Client: The target is a HigA2-like helix-turn-helix domain-containing protein from Cyanophyceae, possibly just one domain of it. The site is mostly helical, with a few loop residues, and the binder is an antibody Fv.

Target: MLDYTIISGNIFQDLGFANAEEKLAKVKLASVIADILEQQQITHQEAGEVLDLEVEKVNNLINGILKEFTIENLLSYLIKLGQNVEY

Starting Fv: VH: EVQLVQSGAEVKKPGASVKVSCKASGYTFLILYIHWVRQAPGQGLEWIGGIQPFSGNTYYRRKFQGRVTMTADTSTSTVYMELSSLRSEDTAVYYCARNIADPEASPGMLDYWGQGTLVTVSS VL: DVQVTQSPSSLSASVGDRVTITCRSSQSGKSLFGRDLLSWYLHKPGKAPQLLIYDASTRASGVPDRFSGSGSGTDFTLTISSLQPEDFATYYCLQKVIPSLTFGQGTKVEIK

Predicted structure:
């Protein structure tokens, strides 16, 4: 079970935004999402189903191509993954 | 096109350390795990561990814990595997390999591989 | 500790033959919705390994139709429907059970 407390509602305050720092924040969030997929044995297709994402967006997410994702999107994906991962 | 290019062959004495590099190109080198796999002469493939380049998160096969360290340098798109306290049985070809990027696949399926690095441990 | 055993360890075959290789894992490795986390690789001396099959039965991009994977749970099969000259190699299965990835010992396919 991954602990989501570090990245829940406090993350916007912890990241301190600027344009370059916004890019870094997205990569940090995407890296956590990818770790959940790795550690919970979630396939990319299954991630698309859980996150309600088209296959192309899943591919972009796992490849770190993040320009079309907002920080809010990435945070919502973490919440959805936490809701679908059970003991 | 995706490429993983490894450093050249190494000859080491028992008890030394070796550090092998793997430079990635052709994709965004941040999130996809890079794994290390070796093959000793006359033996099969053996997984060593993996690293996520951006975070530096690693997980190692238990057999290698304490002797292996994997690191990444995102500015040069390079991962490193260092194996210490070398023994003759560590003689092998060492490969780096990337988690598959196919959206229908799972993490841990290895689609692109480096060319291999021969590490020879001899007295 | 996950143990993965391939059978046979080696075989001799002719071009055109149907070849079957089995892989048995001591533990089942499944994804969130139950996909089998097993992959197959081809390896020739002096070359890097090549991914053939992932998630037990899905061919990787560019892999010819003669390669197929089947099975579930702990028992898996790689089939080459009509062996070609470039298919003489050693084949490995790889079972993922977090936190480990475990290769089978390999199956060498040699020309008769």
């Amino acid at each position: 079970m991954l602990d989501y407390t570090i990245i829940s509602g406090n993350i916007f305050q912890d990241l301190g935004f600027a344009n370059a720092e916004e890019k870094l924040a997205k990569v940090k969030l995407a890296s956590v999402i990818a770790d959940i997929l790795e550690q919970q044995q979630i396939t990319h297709q299954e991630a698309g189903e859980v996150l309600d994402l088209e296959v192309e967006k899943v591919n972009n997410l796992i490849n770190g191509i993040l320009k079309e994702f907002t920080i809010e999107n990435l945070l919502s994906y973490l919440i959805k993954l936490g809701q679908n991962v059970e003991y | 096109e995706v490429q993983l290019v490894q450093s050249g062959a190494e000859v080491k004495k028992p008890g030394a350390s070796v550090k092998v590099s793997c430079k990635a190109s052709g994709y965004t080198f941040l999130i996809l795990y890079i794994h290390w796999v070796r093959q000793a002469p006359g033996q099969g493939l053996e997984w060593i561990g993996g690293i996520q380049p951006f975070s530096g998160n690693t997980y190692y096969r238990r057999k290698f814990q304490g002797r292996v360290t994997m690191t990444a340098d995102t500015s040069t798109s390079t991962v490193y595997m260092e194996l210490s306290s070398l023994r003759s049985e560590d003689t092998a070809v060492y490969y780096c390999a990337r988690n598959i990027a196919d959206p229908e696949a799972s993490p841990g399926m290895l689609d692109y591989w480096g060319q291999g690095t021969l590490v020879t441990v001899s007295s | 500790d996950v143990q993965v055993t391939q059978s046979p360890s080696s075989l001799s075959a002719s071009v055109g033959d149907r070849v079957t290789i089995t892989c048995r894992s001591s533990q089942s490795g499944k994804s969130l919705f139950g996909r089998d986390l097993l992959s197959w690789y081809l390896h020739k001396p002096g070359k890097a390994p090549q991914l053939l099959i992932y998630d037990a039965s899905t061919r990787a991009s560019g892999v010819p139709d003669r390669f197929s994977g089947s099975g579930s749970g702990t028992d898996f099969t790689l089939t080459i429907s009509s062996l070609q000259p470039e298919d003489f190699a050693t084949y490995y299965c790889l079972q993922k059970v977090i936190p480990s990835l475990t290769f089978g010992q390999g199956t060498k396919v040699e020309i008769k």

Consultant: Every structure and outcome here reflects a computed view of the interface, not a measurement. H: and L: mark the antibody's heavy and light chains, and target residues have no prefix. Numbering is sequential along each chain.

Client: The first candidate combines H:E104L, L:S31M and L:L32N. What do the original residues do?

Consultant: H:E104 grazes Q45, and L:S31 hydrogen-bonds to E46. L:L32 rests against I42 while its backbone bonds to Q41 and E46. Predicted binding is far weaker, so the start remains the reference, our running best. No reliable pose emerges. Disturbing the light chain's hold around E46 may be responsible, but the edits cannot be separated.

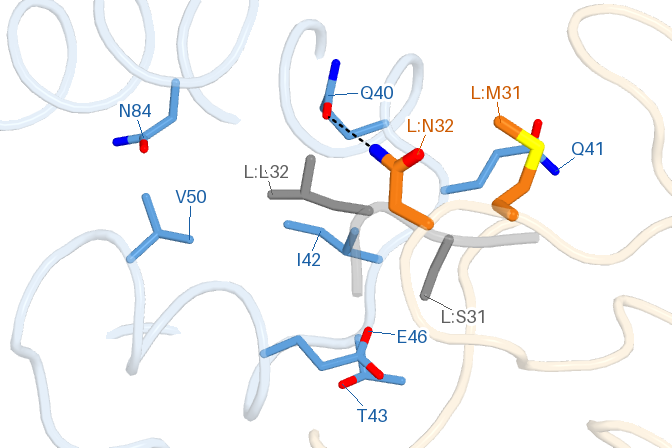
L:L32N and L:S31M near Q41, I42 and E46, with old side chains gray, new ones orange and target residues blue. Here and below, any dashes link polar atoms that lie close in one sampled model; a bond that most other predictions lack is treated as absent in the text.

Client: What about H:I31L, in CDR-H1?

Consultant: The isoleucine lies against A30 and S31. This candidate is superior by the score and becomes the reference. Leucine keeps both contacts and adds I62 and G64, probably because branching farther from the backbone extends its reach.

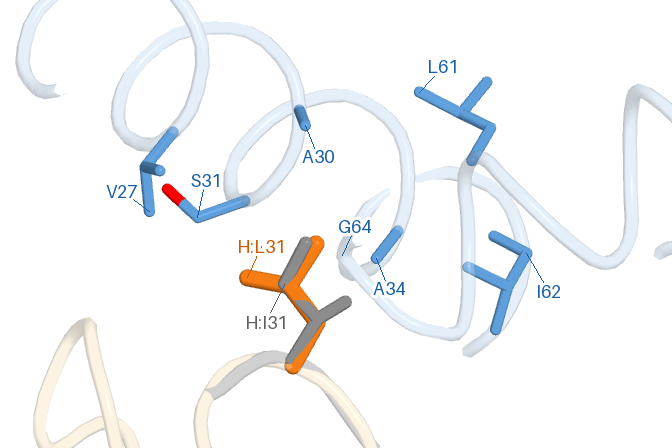
H:I31L among A30, S31, I62 and G64.

Client: And L:R35Y with L:K96H?

Consultant: L:R35 hydrogen-bonds to Q45, and L:K96 forms a salt bridge with E38. The pair is predicted to diminish binding sharply. Tyrosine now touches E46 and histidine Q41. Losing the charge pairing with E38 is a plausible cost, though neither edit is isolated.

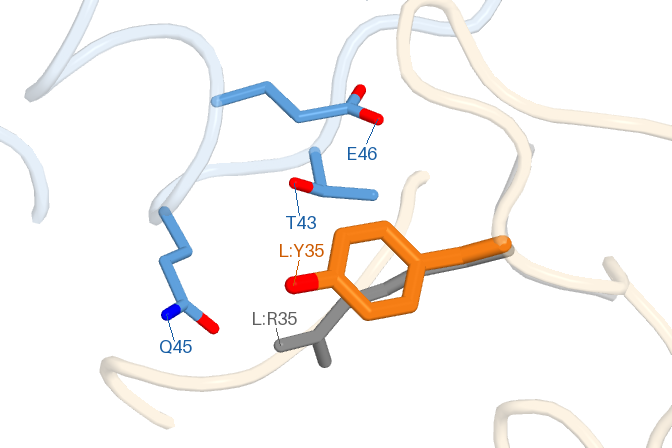
L:R35Y beside T43, Q45 and E46.

Client: How do H:A101Y and L:S31Y fare?

Consultant: The backbone of H:A101 bonds to N59, and L:S31 bonds to E46. The result is far inferior by the score, with no dependable pose. Either site may lack room for an aromatic ring.

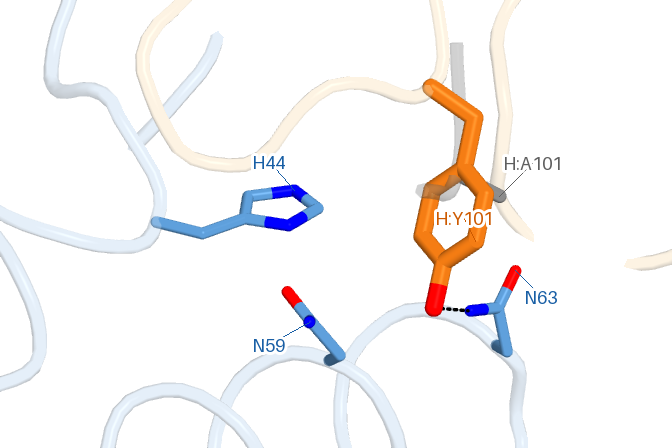
H:A101Y near H44, N59 and N63.

Client: Suppose we pair L:R35I with L:V97S?

Consultant: The arginine bonds to Q45, while L:V97 only brushes Q41. Predicted binding is stronger, and both edits enter the reference. Isoleucine settles against T43, and serine still just brushes Q41. The Q45 bond therefore seems dispensable, although either edit could supply the gain.

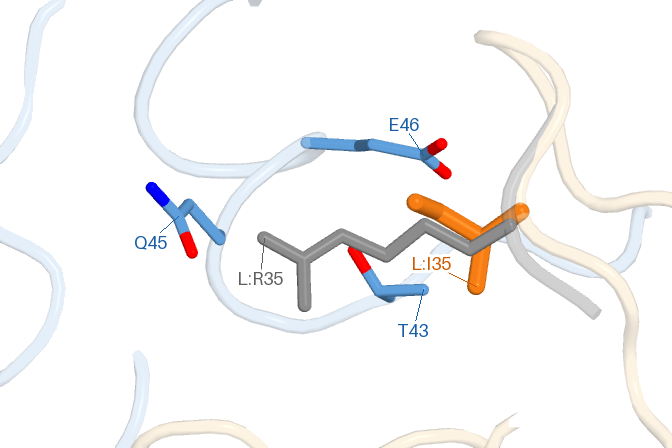
L:R35I alongside T43, Q45 and E46.

Client: What does L:G29I do alone?

Consultant: This CDR-L1 glycine hardly meets Q41. The edit is predicted to diminish binding. Isoleucine makes no firmer contact, and neighboring L:K30 loses its backbone bond to Q41, suggesting that the loop benefits from glycine's flexibility.

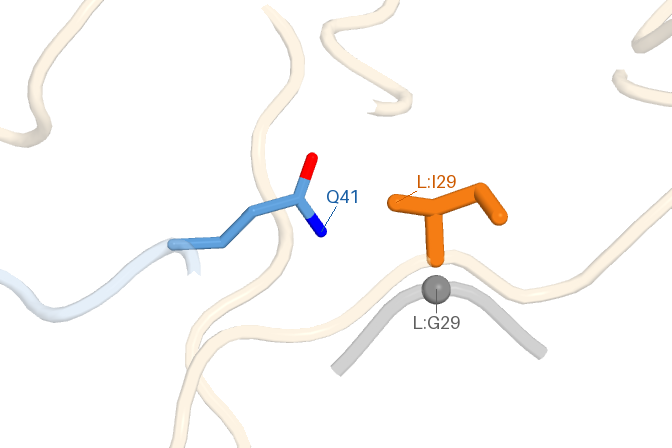
L:G29I next to Q41.

Client: Consider H:Q52E, H:A101Q and L:L37Q together.

Consultant: H:Q52 lies against S31, bonding to its backbone and to D35. H:A101 skims N59 and N63, and L:L37 leans on Q41. Predicted binding is much weaker, and no pose is trustworthy. Glutamate could repel D35 and lacks glutamine's hydrogen-bond donor, but the other edits may contribute.

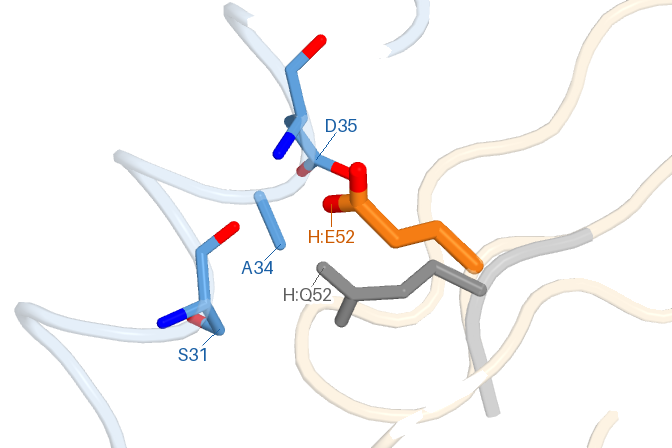
H:Q52E laid onto the reference pose near S31, A34 and D35.

Client: What happens with H:Y59N, L:G29N and L:K96R?

Consultant: H:Y59 bonds to E38 and covers E38 and Q39. L:G29 grazes Q41, and in this reference L:K96 bonds to E38's backbone. The candidate is inferior by the score. Arginine adds a salt bridge to E38 and L:N29 bonds to Q41, but H:N59 has no stable contact. Losing the tyrosine, or glycine's flexibility, may outweigh those gains.

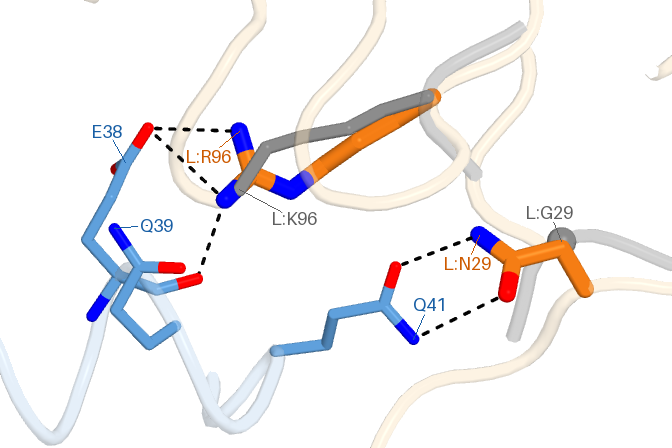
L:K96R and L:G29N near E38, Q39 and Q41, with the old binder laid onto the new pose.

Client: And H:L32V?

Consultant: The leucine sits at the fringe of I62 and N63. Predicted binding is essentially unchanged, so the reference keeps leucine. Valine is equally peripheral, which probably explains the tie.

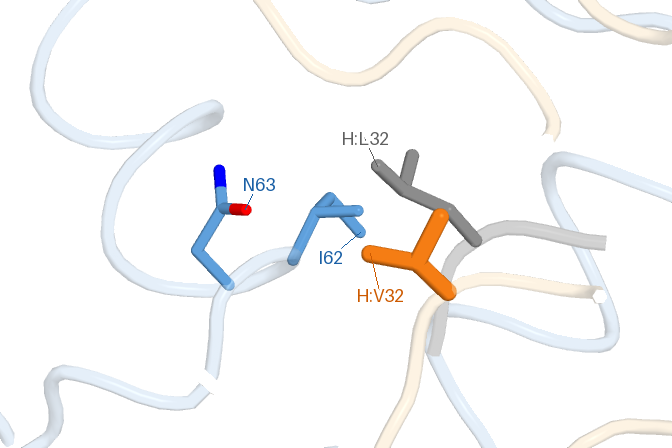
H:L32V beside I62 and N63.

Client: How about H:A105P, in CDR-H3?

Consultant: Alanine nestles against the target's H44, and their backbones share a hydrogen bond. With proline, predicted binding is weaker. The packing survives but the bond disappears, presumably because proline has no backbone NH to donate.

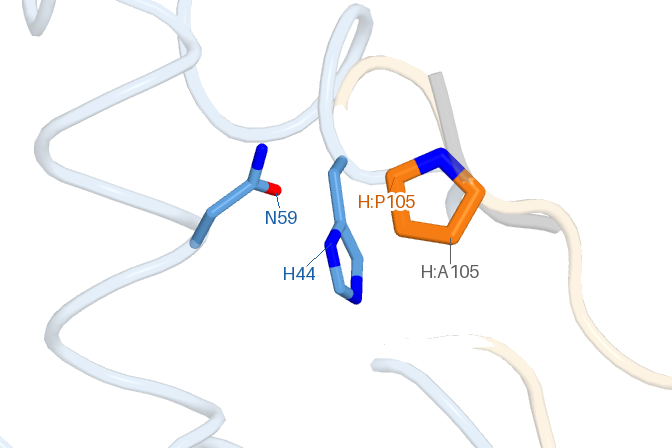
H:A105P near H44 and N59.

Client: What comes of H:Q52T plus L:L37Y?

Consultant: H:Q52 bonds to D35 and the S31 backbone, and L:L37 contacts Q41. These edits are predicted to diminish binding greatly, leaving no credible pose. Threonine may fall short of its partners, or tyrosine may crowd Q41.

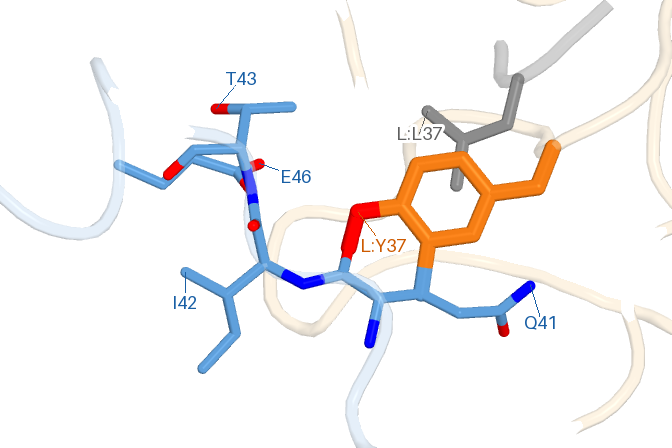
L:L37Y near Q41, I42, T43 and E46.

Client: Take H:Q52N, H:T58A and H:D102T.

Consultant: H:Q52 has those same bonds, H:T58 makes no consistent contact, and H:D102 skims H44 and N59. The combination is predicted to boost binding and becomes the reference. Asparagine keeps glutamine's bonds and adds one to the S31 side chain. H:T102 bonds to H44 through its backbone, while H:A58 stays out of contact. A shorter amide may fit this helix better, but the credit belongs to the set.

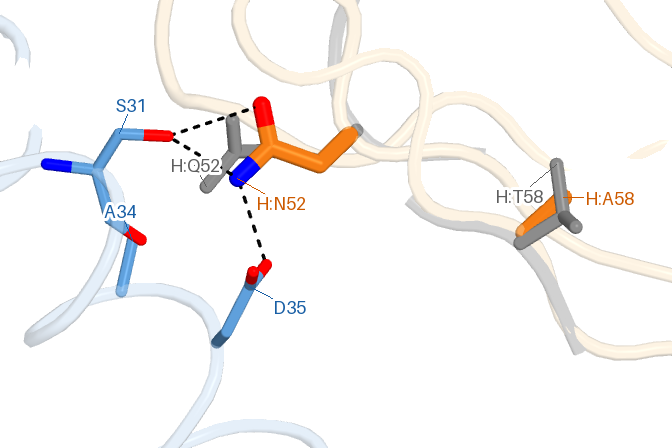
H:Q52N and H:T58A with S31, A34 and D35.

Client: What if histidines come in, as H:Y33H and L:F33H?

Consultant: H:Y33 bonds to D35 and lies across D35 and E38. L:F33 rests on E46 and E49, with a backbone bond to E46. By the score, this is inferior. The histidines retain most contacts, and L:H33 bonds to E49, but H:N57 loses its bond to D35 and H:Y59 lets go of E38. A smaller ring may support those neighbors less well.

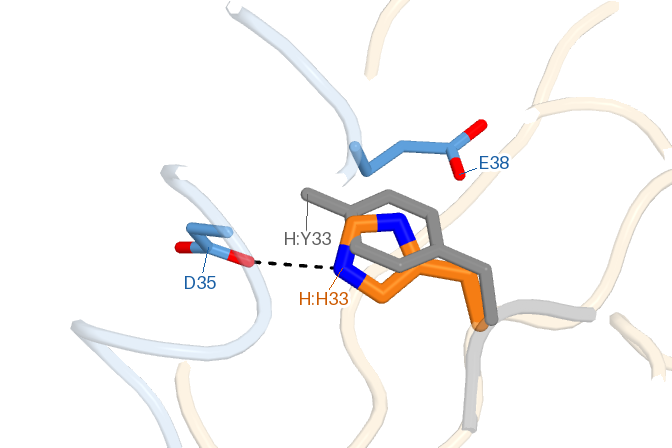
H:Y33H by D35 and E38, with the old binder laid onto the new pose.

Client: And H:G108D with L:F33Y?

Consultant: H:G108 just reaches E38, while L:F33 covers E46 and E49. Predicted binding is far weaker. Tyrosine keeps phenylalanine's contacts and aspartate finds no steady partner, so the contacts don't explain it. Repulsion between aspartate and E38 is one possibility.

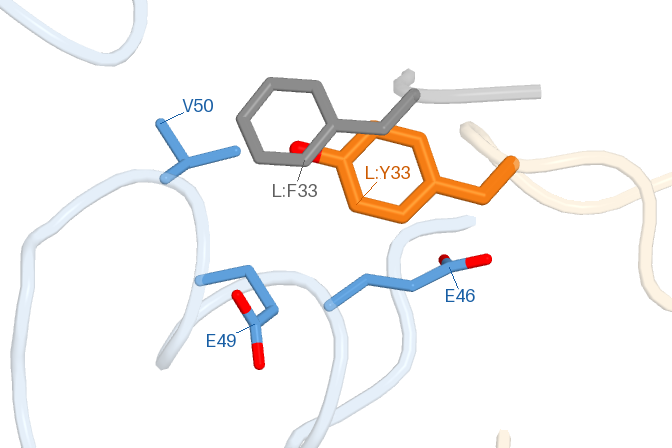
L:F33Y near E46, E49 and V50.

Client: Where do H:E104H and H:A105L lead?

Consultant: H:E104 grazes Q45, and H:A105 holds H44 by packing and a backbone bond. This candidate is greatly inferior by the score. Histidine remains marginal, while leucine keeps H44 and reaches N59. However, the backbone bonds from H:A101 to N59 and H:T102 to H44 vanish, so the extra bulk may displace the loop.

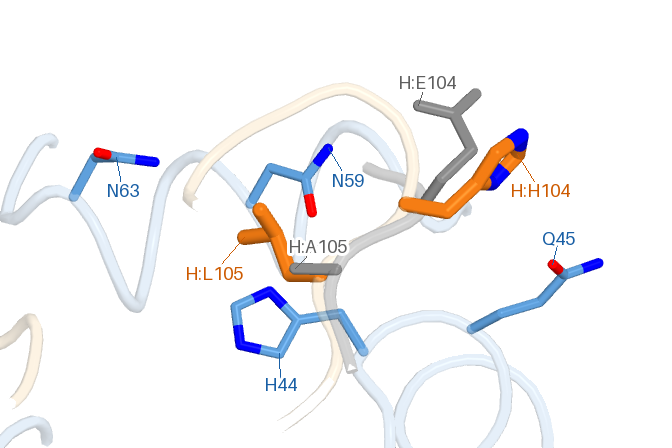
H:A105L and H:E104H around H44, Q45, N59 and N63.

Client: What does H:Y33V do by itself?

Consultant: The tyrosine spans D35 and E38, bonding to D35. Replacing it is predicted to diminish binding severely. Valine touches only E38, and H:Y59 no longer lies against that residue. The tyrosine apparently both reaches D35 and supports its neighbor.

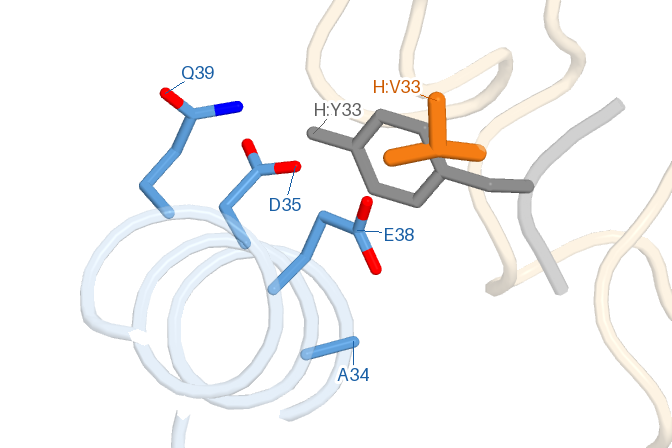
H:Y33V near A34, D35, E38 and Q39.

Client: Which design is best overall?

Consultant: It carries H:I31L, H:Q52N, H:T58A, H:D102T, L:R35I and L:V97S. Its predicted binding is far stronger than the start's, and its interface is confidently modelled.

Final Fv: VH: EVQLVQSGAEVKKPGASVKVSCKASGYTFLLLYIHWVRQAPGQGLEWIGGINPFSGNAYYRRKFQGRVTMTADTSTSTVYMELSSLRSEDTAVYYCARNIATPEASPGMLDYWGQGTLVTVSS VL: DVQVTQSPSSLSASVGDRVTITCRSSQSGKSLFGIDLLSWYLHKPGKAPQLLIYDASTRASGVPDRFSGSGSGTDFTLTISSLQPEDFATYYCLQKSIPSLTFGQGTKVEIK

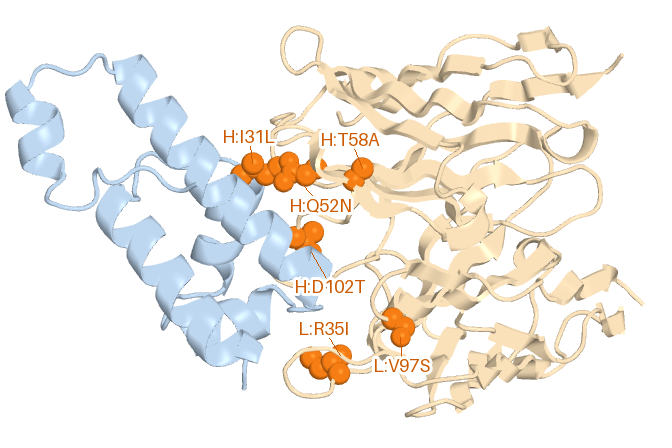
The whole final complex, with the target pale blue, the binder pale orange and side chains that differ from the start as orange spheres.

Client: So what does this target want from a binder?

Consultant: Along the helix bearing S31, D35 and E38, the predictions favor hydrogen-bonding side chains: tyrosines at H:33 and H:59, and neutral amides at H:52 and H:57. Beside them, they favor hydrophobic packing, with H:L31 reaching I62 and H:F54 covering L24 and V27. Single edits support H:Y33 and H:L31 most directly.

Around Q41, H44 and E46, the modelled grip relies heavily on backbone bonds from CDR-L1, CDR-L3 and CDR-H3. There the predictions favor small residues at L:29, L:31, H:101 and H:105, nonpolar ones at L:32, L:33, L:35 and L:37, and lysine at L:96. They disfavor proline at H:105 and isoleucine at L:29. Less certainly, since those edits come in groups, they warn against other bulky replacements at the small positions and new acidic residues facing D35 or E38.